# Reading side-chain swaps in an antibody Fv against a DUF1905 protein

The target is a DUF1905 domain-containing protein from Sphingobium: MPHEAERLRFTFEAEVISWRGPAPYVFIAVPLHDAQALREAGRAVSYGWGMIPAKVTIADVTFETSLFPRDGSYYLPLRDKVRAQLDISVGDRVSVTLEVPAASPRAG

The starting Fv, with each chain numbered sequentially: VH: EVQLLESGGGLVQPGGSLRLSCAASGFTFSDHFMSWVRQAPGKGLEWVSAISEIFNTTYYADSVKGRFTISRDNSKNTLYLQMNSLRAEDTAVYYCAKQAPGRSYLDFWGQGTLVTVSS VL: DIQMTQSPSSLSASVGDRVTITCRASQSIGNKLNWYQQKPGKAPKLLIYAASSLQSGVPSRFSGSGSGTDFTLTISSLQPEDFATYYCQQLSDTSLTFGQGTKVEIK

The predicted pose of the binder on its target:
């Protein structure tokens, strides 16, 4: 359980997946059992359309992104630059750490 | 340089239809939420609709829900607004606007296209 | 939906005056309030985001303050190019709402 408001951390394993809609993207889905806690942790810092800013760490690479609400949980986009740094592909399983900030970040 | 260019406005009778287009350049279009915002002559700004960068989730103001359809074609860097069952109160300049990544504000706006709904 | 109410609807001021515009949300929005400037015949331009953060390229005479339901845009020394209409804006999970606007006229 997170014990400090400014450091709300979630760790899980998930598969790298693709979404084939009009704007194809590569994602990680946050497990449904973490969704409610993540929504609560993100309420103070969420911005338009319910998105939550997060700092993400996978295999020693740390990056910032937005978590997109969908299907009762959140999807974490893996942009091309990040995937190249991590040398990961669709179908890989990864260990993910999410940190929800105490205040909305300014970086885009 | 970011550019947004609206087109497709014109004069239409009540009950008619129009399709607006917004051609985008100077940024990675598929990475951004896009909105339509309108302004009736001499009036304030009214948000109309938005579409997400991912999943193409759509959002509508109550005043247009069921009559307007927002869509995008990322291969053509183009945002659309299909307007059906037009009413006199839909008369406005329609702006295309992009949302800044990771933010809640619209950081670039087009110059707008005028839609006039009149008998 | 969250209603945004601006005050005043219009004002007249002289060059060099301090101008204050307020915006009230019908329920708490934290600091998630943005300000835009619109000059006649032009599209709106972002001035302030997150209640108090100044957008790049905006002169330092513009400042924003407030949180929760009550917000203020201040122009510390009005310039001739500041003749415009100003709008506050919030974005919730499902809708985007503007205030009705405040027209600033030069005496």
């Amino acid at each position: 359980m997170p014990h400090e408001a400014e450091r709300l951390r979630f760790t899980f394993e998930a598969e790298v997946i693709s979404w084939r809609g009009p704007a194809p993207y590569v994602f990680i889905a946050v497990p449904l059992h973490d969704a409610q806690a993540l929504r609560e942790a993100g309420r103070a810092v969420s911005y338009g359309w319910g998105m939550i800013p997060a700092k993400v760490t996978i295999a020693d690479v740390t990056f910032e992104t937005s978590l997109f609400p969908r299907d009762g949980s959140y999807y974490l986009p893996l942009r091309d630059k990040v995937r190249a740094q991590l040398d990961i592909s669709v179908g890989d399983r990864v260990s993910v750490t999410l940190e929800v900030p105490a205040a909305s970040p300014r970086a885009g | 340089e970011v550019q947004l260019l609206e087109s497709g406005g014109g004069l239409v009778q009540p009950g008619g239809s129009l399709r607006l287009s917004c051609a985008a350049s100077g940024f990675t279009f598929s990475d951004h939420f896009m909105s339509w915002v309108r302004q009736a002559p001499g009036k304030g700004l009214e948000w109309v609709s938005a579409i997400s960068e991912i999943f193409n989730t759509t959002y509508y103001a109550d005043s247009v829900k069921g009559r307007f359809t927002i869509s995008r074609d990322n291969s053509k860097n183009t945002l659309y607004l299909q307007m059906n069952s037009l009413r006199a109160e839909d008369t406005a300049v329609y702006y295309c606007a992009k949302q800044a990544p990771g933010r809640s504000y619209l950081d670039f706006w087009g110059q707008g296209t005028l839609v006039t709904v009149s008998s | 939906d969250i209603q945004m109410t601006q005050s005043p609807s219009s004002l007249s001021a002289s060059v060099g005056d301090r101008v204050t515009i307020t915006c009230r949300a019908s329920q708490s929005i934290g600091n998630k309030l943005n300000w835009y400037q619109q000059k006649p015949g032009k599209a709106p331009k972002l001035l302030i985001y997150a209640a108090s953060s100044l957008q790049s390229g905006v002169p330092s005479r513009f400042s924003g303050s407030g949180s929760g339901t009550d917000f203020t845009l201040t122009i510390s020394s009005l310039q001739p190019e500041d003749f415009a209409t100003y709008y506050c804006q919030q974005l919730s999970d499902t809708s985007l709402t503007f205030g009705q606007g405040t027209k600033v006229e030069i005496k």

All structures and changes in binding here come from computation, not from experiment.

## 1. Heavy R103F and light S95L

Q: Heavy Arg103, in CDR-H3, lies against target Arg106, and light Ser95, in CDR-L3, grazes target Trp49. What happens with the hydrophobic swaps R103F and S95L?

A: Predicted affinity decreases sharply, and the parent sequence stays. The variant has no reliable modelled position on the target, and either swap could be responsible.

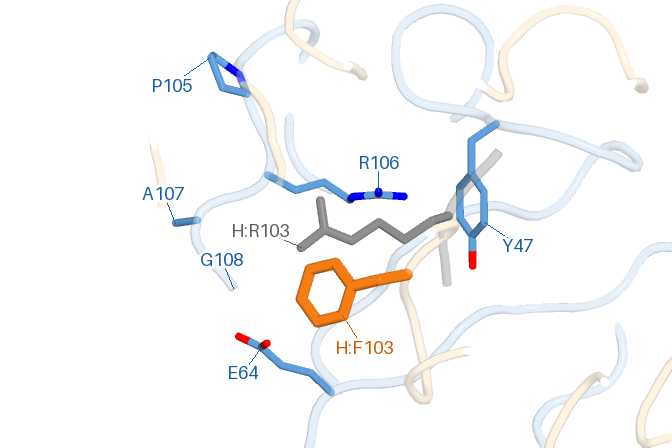
Heavy R103F near target Tyr47, Pro105 and Arg106, with the old side chain gray, the new one orange and target residues blue. The close-ups each come from a single predicted structure, whose polar contacts are dashed; some don't hold up in repeat predictions, and the text doesn't count them.

## 2. Light L91H and S95A

Q: In CDR-L3, light Leu91 rests on target Gly48 and Trp49, while light Ser95 skims Trp49. How does L91H with S95A fare?

A: Predicted affinity falls steeply, leaving no trustworthy complex, so neither swap is kept. Polar histidine may cover Trp49 less well than leucine, but its effect cannot be separated from the alanine's.

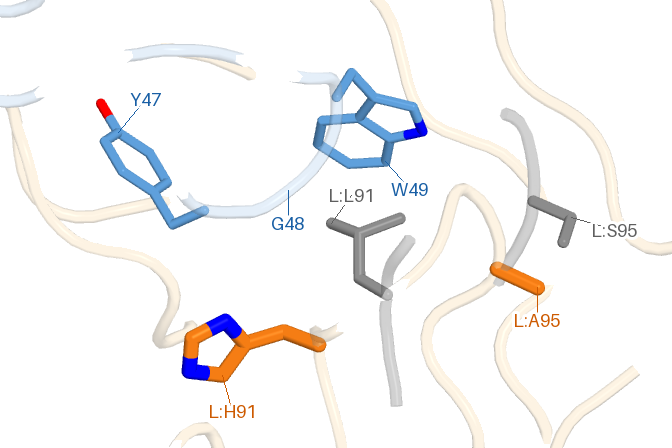
Light L91H and S95A with target Tyr47, Gly48 and Trp49.

## 3. Heavy Y59V and R103Y, light S53W

Q: Heavy Tyr59, in CDR-H2, meets target Trp49, and heavy Arg103 meets target Arg106. Light Ser53, in CDR-L2, has no lasting contact. What do Y59V, R103Y and S53W do together?

A: They bring a large decrease in predicted affinity and are dropped. The docking is uncertain. Losing a ring beside Trp49 is one possible cause among three.

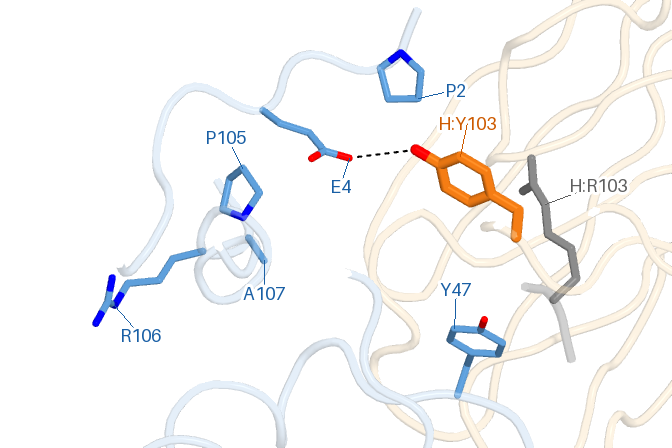
Heavy R103Y near target Tyr47, Pro105, Arg106 and Ala107.

## 4. Heavy F55Y

Q: Heavy Phe55, in CDR-H2, nestles among target Trp19, Phe27, Arg70 and Tyr75. What does the hydroxyl added by F55Y do?

A: Predicted affinity decreases greatly, so phenylalanine stays. No dependable pose emerges. This largely aromatic pocket may have neither room nor a hydrogen-bond partner for a hydroxyl.

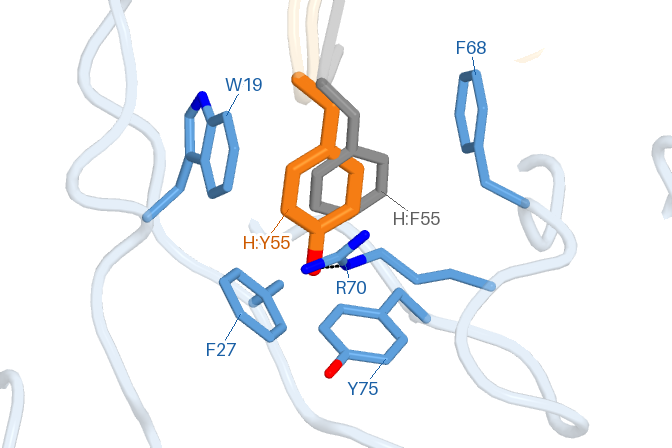
Heavy F55Y among target Trp19, Phe27, Phe68, Arg70 and Tyr75.

## 5. Heavy F55A

Q: F55A cuts the same side chain back to a methyl group. How does that suit the pocket around target Trp19 and Phe27?

A: Again predicted affinity drops a long way, and the parent is unchanged. The variant cannot be placed with confidence. Alanine probably leaves the pocket empty, which suggests that both size and chemistry matter here.

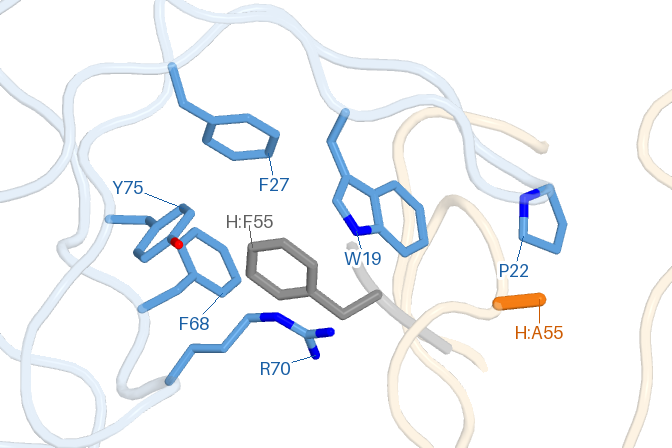
Heavy F55A laid onto the parent's pose, with target Trp19, Phe27, Arg70 and Tyr75.

## 6. Heavy F33R

Q: Heavy Phe33, in CDR-H1, touches target Trp49, Met51 and Phe68. Arginine can stack on aromatic rings but carries a charge, so what comes of F33R?

A: The decrease in predicted affinity is large, and the swap is discarded. No convincing complex is modelled. Burying a charge in this greasy patch likely costs more than stacking returns.

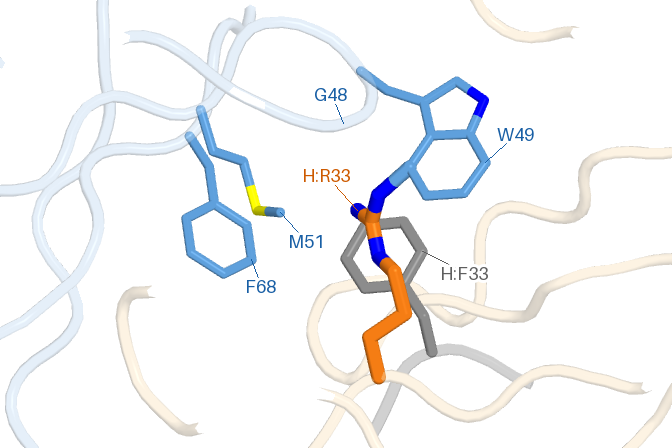
Heavy F33R with target Gly48, Trp49, Met51 and Phe68.

## 7. Light T94N

Q: Light Thr94, in CDR-L3, only brushes target Trp49. What follows when T94N substitutes another small polar residue?

A: Predicted affinity increases, and this variant becomes the parent sequence. Asn94 touches Trp49 just as lightly, so the contacts do not explain the gain. Asparagine may suit the loop's backbone shape better.

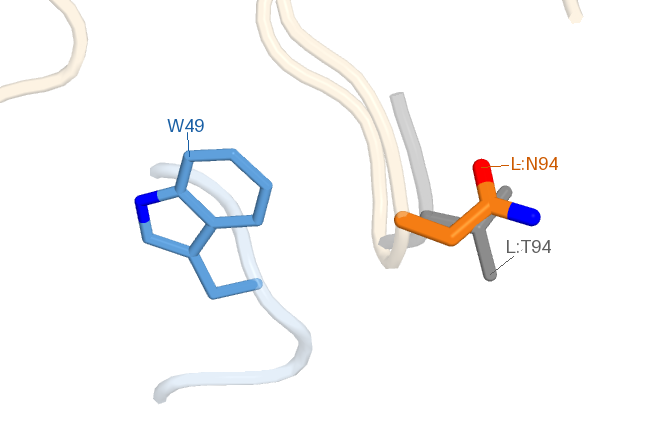
Light T94N beside target Trp49.

## 8. Light N94M

Q: With light Asn94 at the edge of target Trp49, what does the longer, nonpolar side chain of N94M do?

A: It decreases predicted affinity, so Asn94 remains. Methionine still only grazes Trp49. Heavy Ser104 gains a hydrogen bond to the backbone of target Gly48, but light Asp93 loses one to the backbone of target Gly50, and the salt bridge from heavy Asp31 to target Arg79 disappears. These scattered changes suggest a small shift in how the Fv sits.

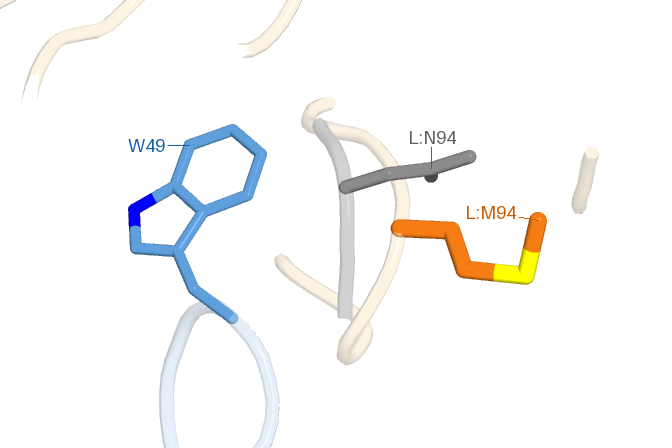
Light N94M beside target Trp49.

## 9. Heavy F33Q and light S92T

Q: Heavy Phe33 covers target Trp49, Met51 and Phe68, and light Ser92, in CDR-L3, shares a backbone-to-backbone hydrogen bond with Trp49. What is the effect of F33Q with S92T?

A: Predicted affinity decreases, and the parent stands. Gln33 keeps only Met51, and Thr92 has no consistent contact. Heavy Glu53 loses its salt bridge to target Arg79, and light Asp93 its bond to Gly50. New hydrogen bonds, from heavy Ser104 to target Gly48 and light Lys32 to target Ser46, apparently fail to compensate. Both swapped positions lose Trp49, so neither can be singled out.

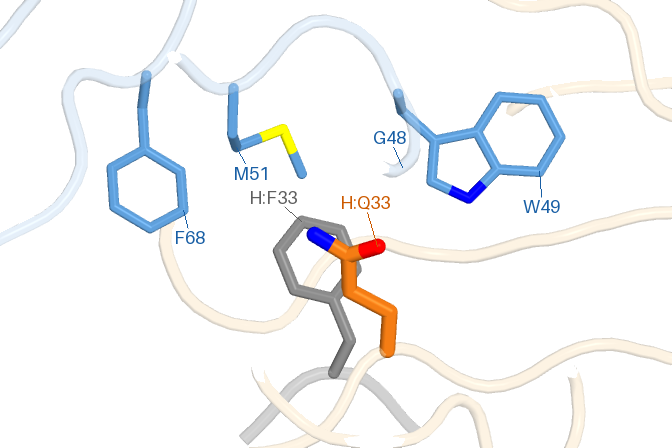
Heavy F33Q with target Gly48, Trp49, Met51 and Phe68.

## 10. Heavy Y59I

Q: Heavy Tyr59 flanks target Trp49. How does Y59I, which trades its ring for a branched aliphatic group, compare?

A: Predicted affinity is far lower, so tyrosine stays. The pose is unreliable. Together with the earlier valine variant, this suggests that Trp49 needs tyrosine's reach or flat face, beyond mere hydrophobicity.

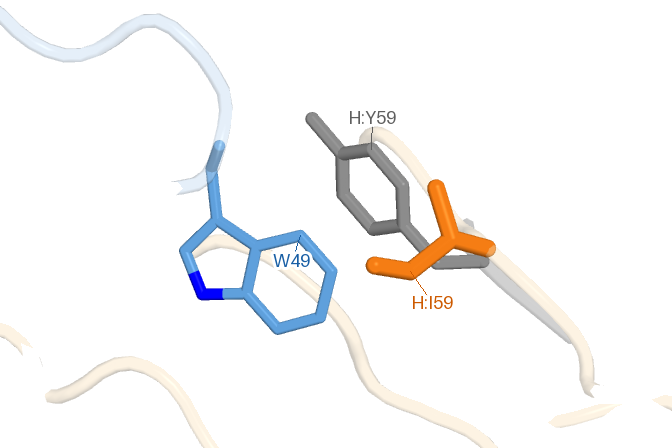
Heavy Y59I laid onto the parent's pose, beside target Trp49.

## 11. Heavy F55I, G102L and R103I

Q: In the current parent, heavy Phe55 contacts target Trp19, Phe27, Phe68, Arg70 and Tyr75, while heavy Gly102 and Arg103 skim target Tyr47. What do F55I, G102L and R103I bring?

A: A large decrease in predicted affinity rules them out, and no binding position is well supported. Losing Phe55 could be enough, given the single swaps there, though the CDR-H3 changes may contribute.

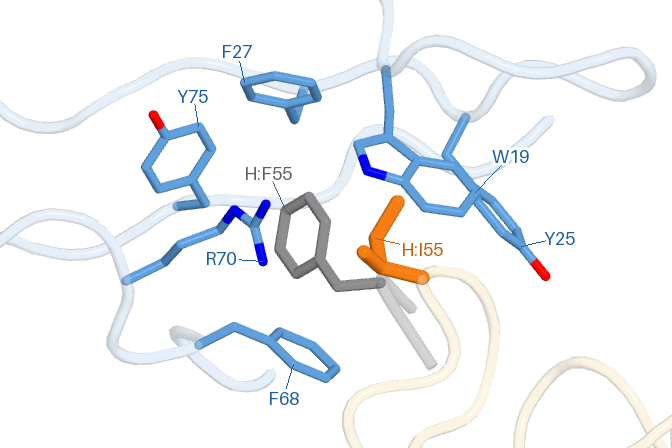
Heavy F55I laid onto the parent's pose, with target Trp19, Phe27, Phe68, Arg70 and Tyr75.

## 12. Light S92P

Q: Light Ser92 bonds to target Trp49 through its backbone. What happens when S92P stiffens that backbone?

A: Predicted affinity decreases, and serine is retained. Pro92 preserves the bond to Trp49, but neighbouring Asp93 loses its bond to target Gly50. Proline may bend the loop enough to misalign it.

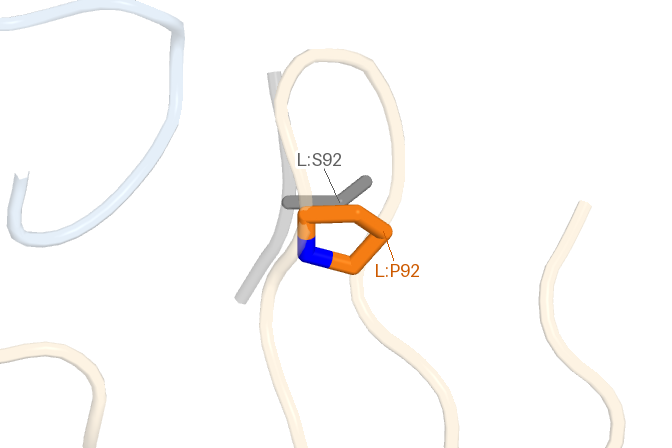
Light S92P, with no target residue near enough to be drawn.

## 13. Light S95V

Q: Light Ser95 makes only glancing contact with target Trp49. How does S95V perform on its own?

A: The variant shows a decrease in predicted affinity and is set aside. Valine gets no firmer hold on Trp49, while light Ser92 and Asp93 lose their hydrogen bonds to the target backbone. Serine may help shape CDR-L3, which would also fit the earlier variants carrying leucine or alanine here.

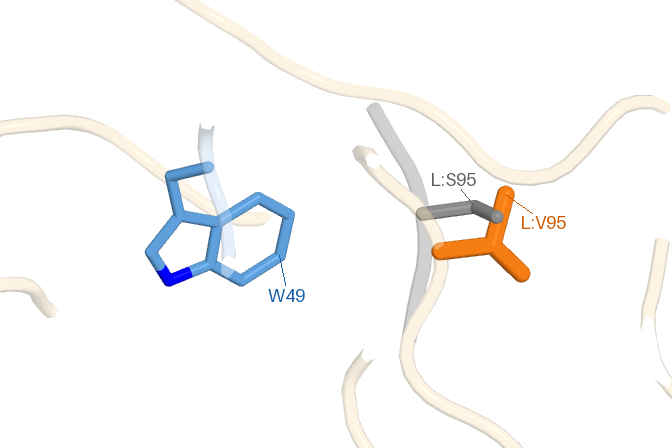
Light S95V beside target Trp49.

## 14. Heavy E53H, light G30Y and L96M

Q: Heavy Glu53, in CDR-H2, touches target Phe68, hydrogen-bonds to Tyr25 through a backbone group and forms a salt bridge with Arg79. Light Gly30, in CDR-L1, has no stable contact, and light Leu96, in CDR-L3, grazes target Trp49. What results from E53H, G30Y and L96M?

A: Predicted affinity increases, and all three enter the parent sequence. His53 keeps only a light touch on Phe68, and Met96 still just grazes Trp49. Tyr30 now lies against target Arg43 and Ala44, in a helix. That added surface may outweigh the lost salt bridge, although no swap is tested alone.

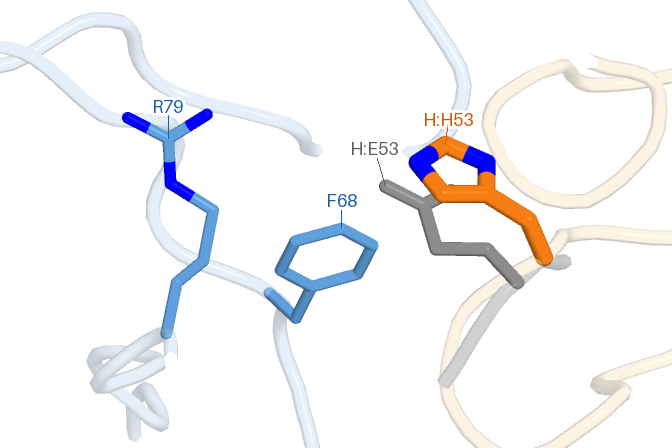
Heavy E53H with target Phe68 and Arg79.

## 15. Light N31W and S92D

Q: Light Asn31, in CDR-L1, makes no persistent contact, and light Ser92 has its backbone bond to target Trp49. Where do N31W and S92D lead?

A: They lead to an increase in predicted affinity, and both are carried forward. Asp92 maintains the bond to Trp49. Trp31 spans target Ala44, Ala103, Ser104 and Pro105, and hydrogen-bonds to the Ser104 backbone. A broad ring plausibly suits these small residues, but the credit belongs to the pair of swaps.

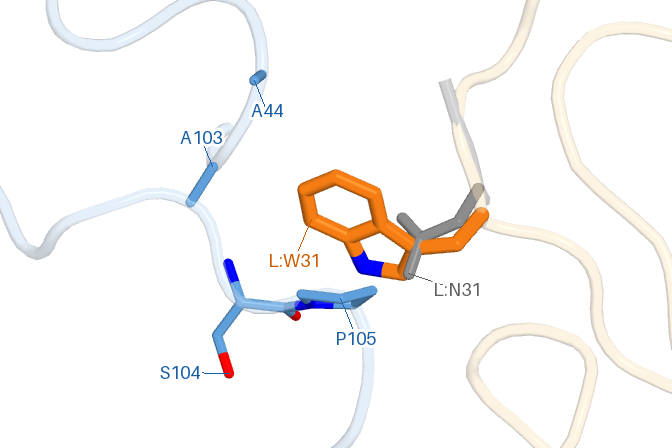
Light N31W with target Ala44, Ala103, Ser104 and Pro105.

## What this target wants

The best design carries heavy E53H and light G30Y, N31W, S92D, T94N and L96M. Its predicted affinity is far above that of the starting Fv, and its interface is modelled with confidence.

Its sequence is: VH: EVQLLESGGGLVQPGGSLRLSCAASGFTFSDHFMSWVRQAPGKGLEWVSAISHIFNTTYYADSVKGRFTISRDNSKNTLYLQMNSLRAEDTAVYYCAKQAPGRSYLDFWGQGTLVTVSS VL: DIQMTQSPSSLSASVGDRVTITCRASQSIYWKLNWYQQKPGKAPKLLIYAASSLQSGVPSRFSGSGSGTDFTLTISSLQPEDFATYYCQQLDDNSMTFGQGTKVEIK

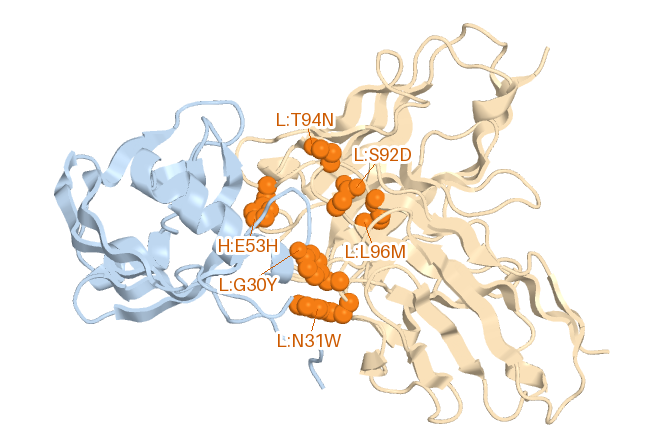
The final complex, with the target pale blue, the binder pale orange and side chains that differ from the start as orange spheres.

The predictions favor enclosing target Trp49. Heavy Phe33, Trp47, Ala50 and Tyr59 and light Leu91 surround it, while heavy Gln99 and the light Asp92 backbone supply hydrogen bonds. Aromatic rings are preferred at heavy 33 and 59. They also favor phenylalanine at heavy 55, in the pocket of target Trp19, Phe27, Arg70 and Tyr75, with heavy Ile54 covering target Tyr25 and Phe68 nearby.

On the light chain, they favor small polar residues, Asn94 and Ser95, in a CDR-L3 that keeps Asp93 bonded to target Gly50. Large aromatics at light 30 and 31 appear to extend the interface over target Arg43, Ala44 and Ala103 to Pro105, beside the bonds from light Lys32 to the target backbone. Both aromatics arrive alongside other swaps, so that evidence is less direct. Salt bridges to target Arg79 appear dispensable.

The predictions disfavor a positive charge at heavy 33, branched aliphatics at heavy 59, a hydroxyl or a smaller side chain at heavy 55, proline at light 92, and greasier residues at light 94 or 95.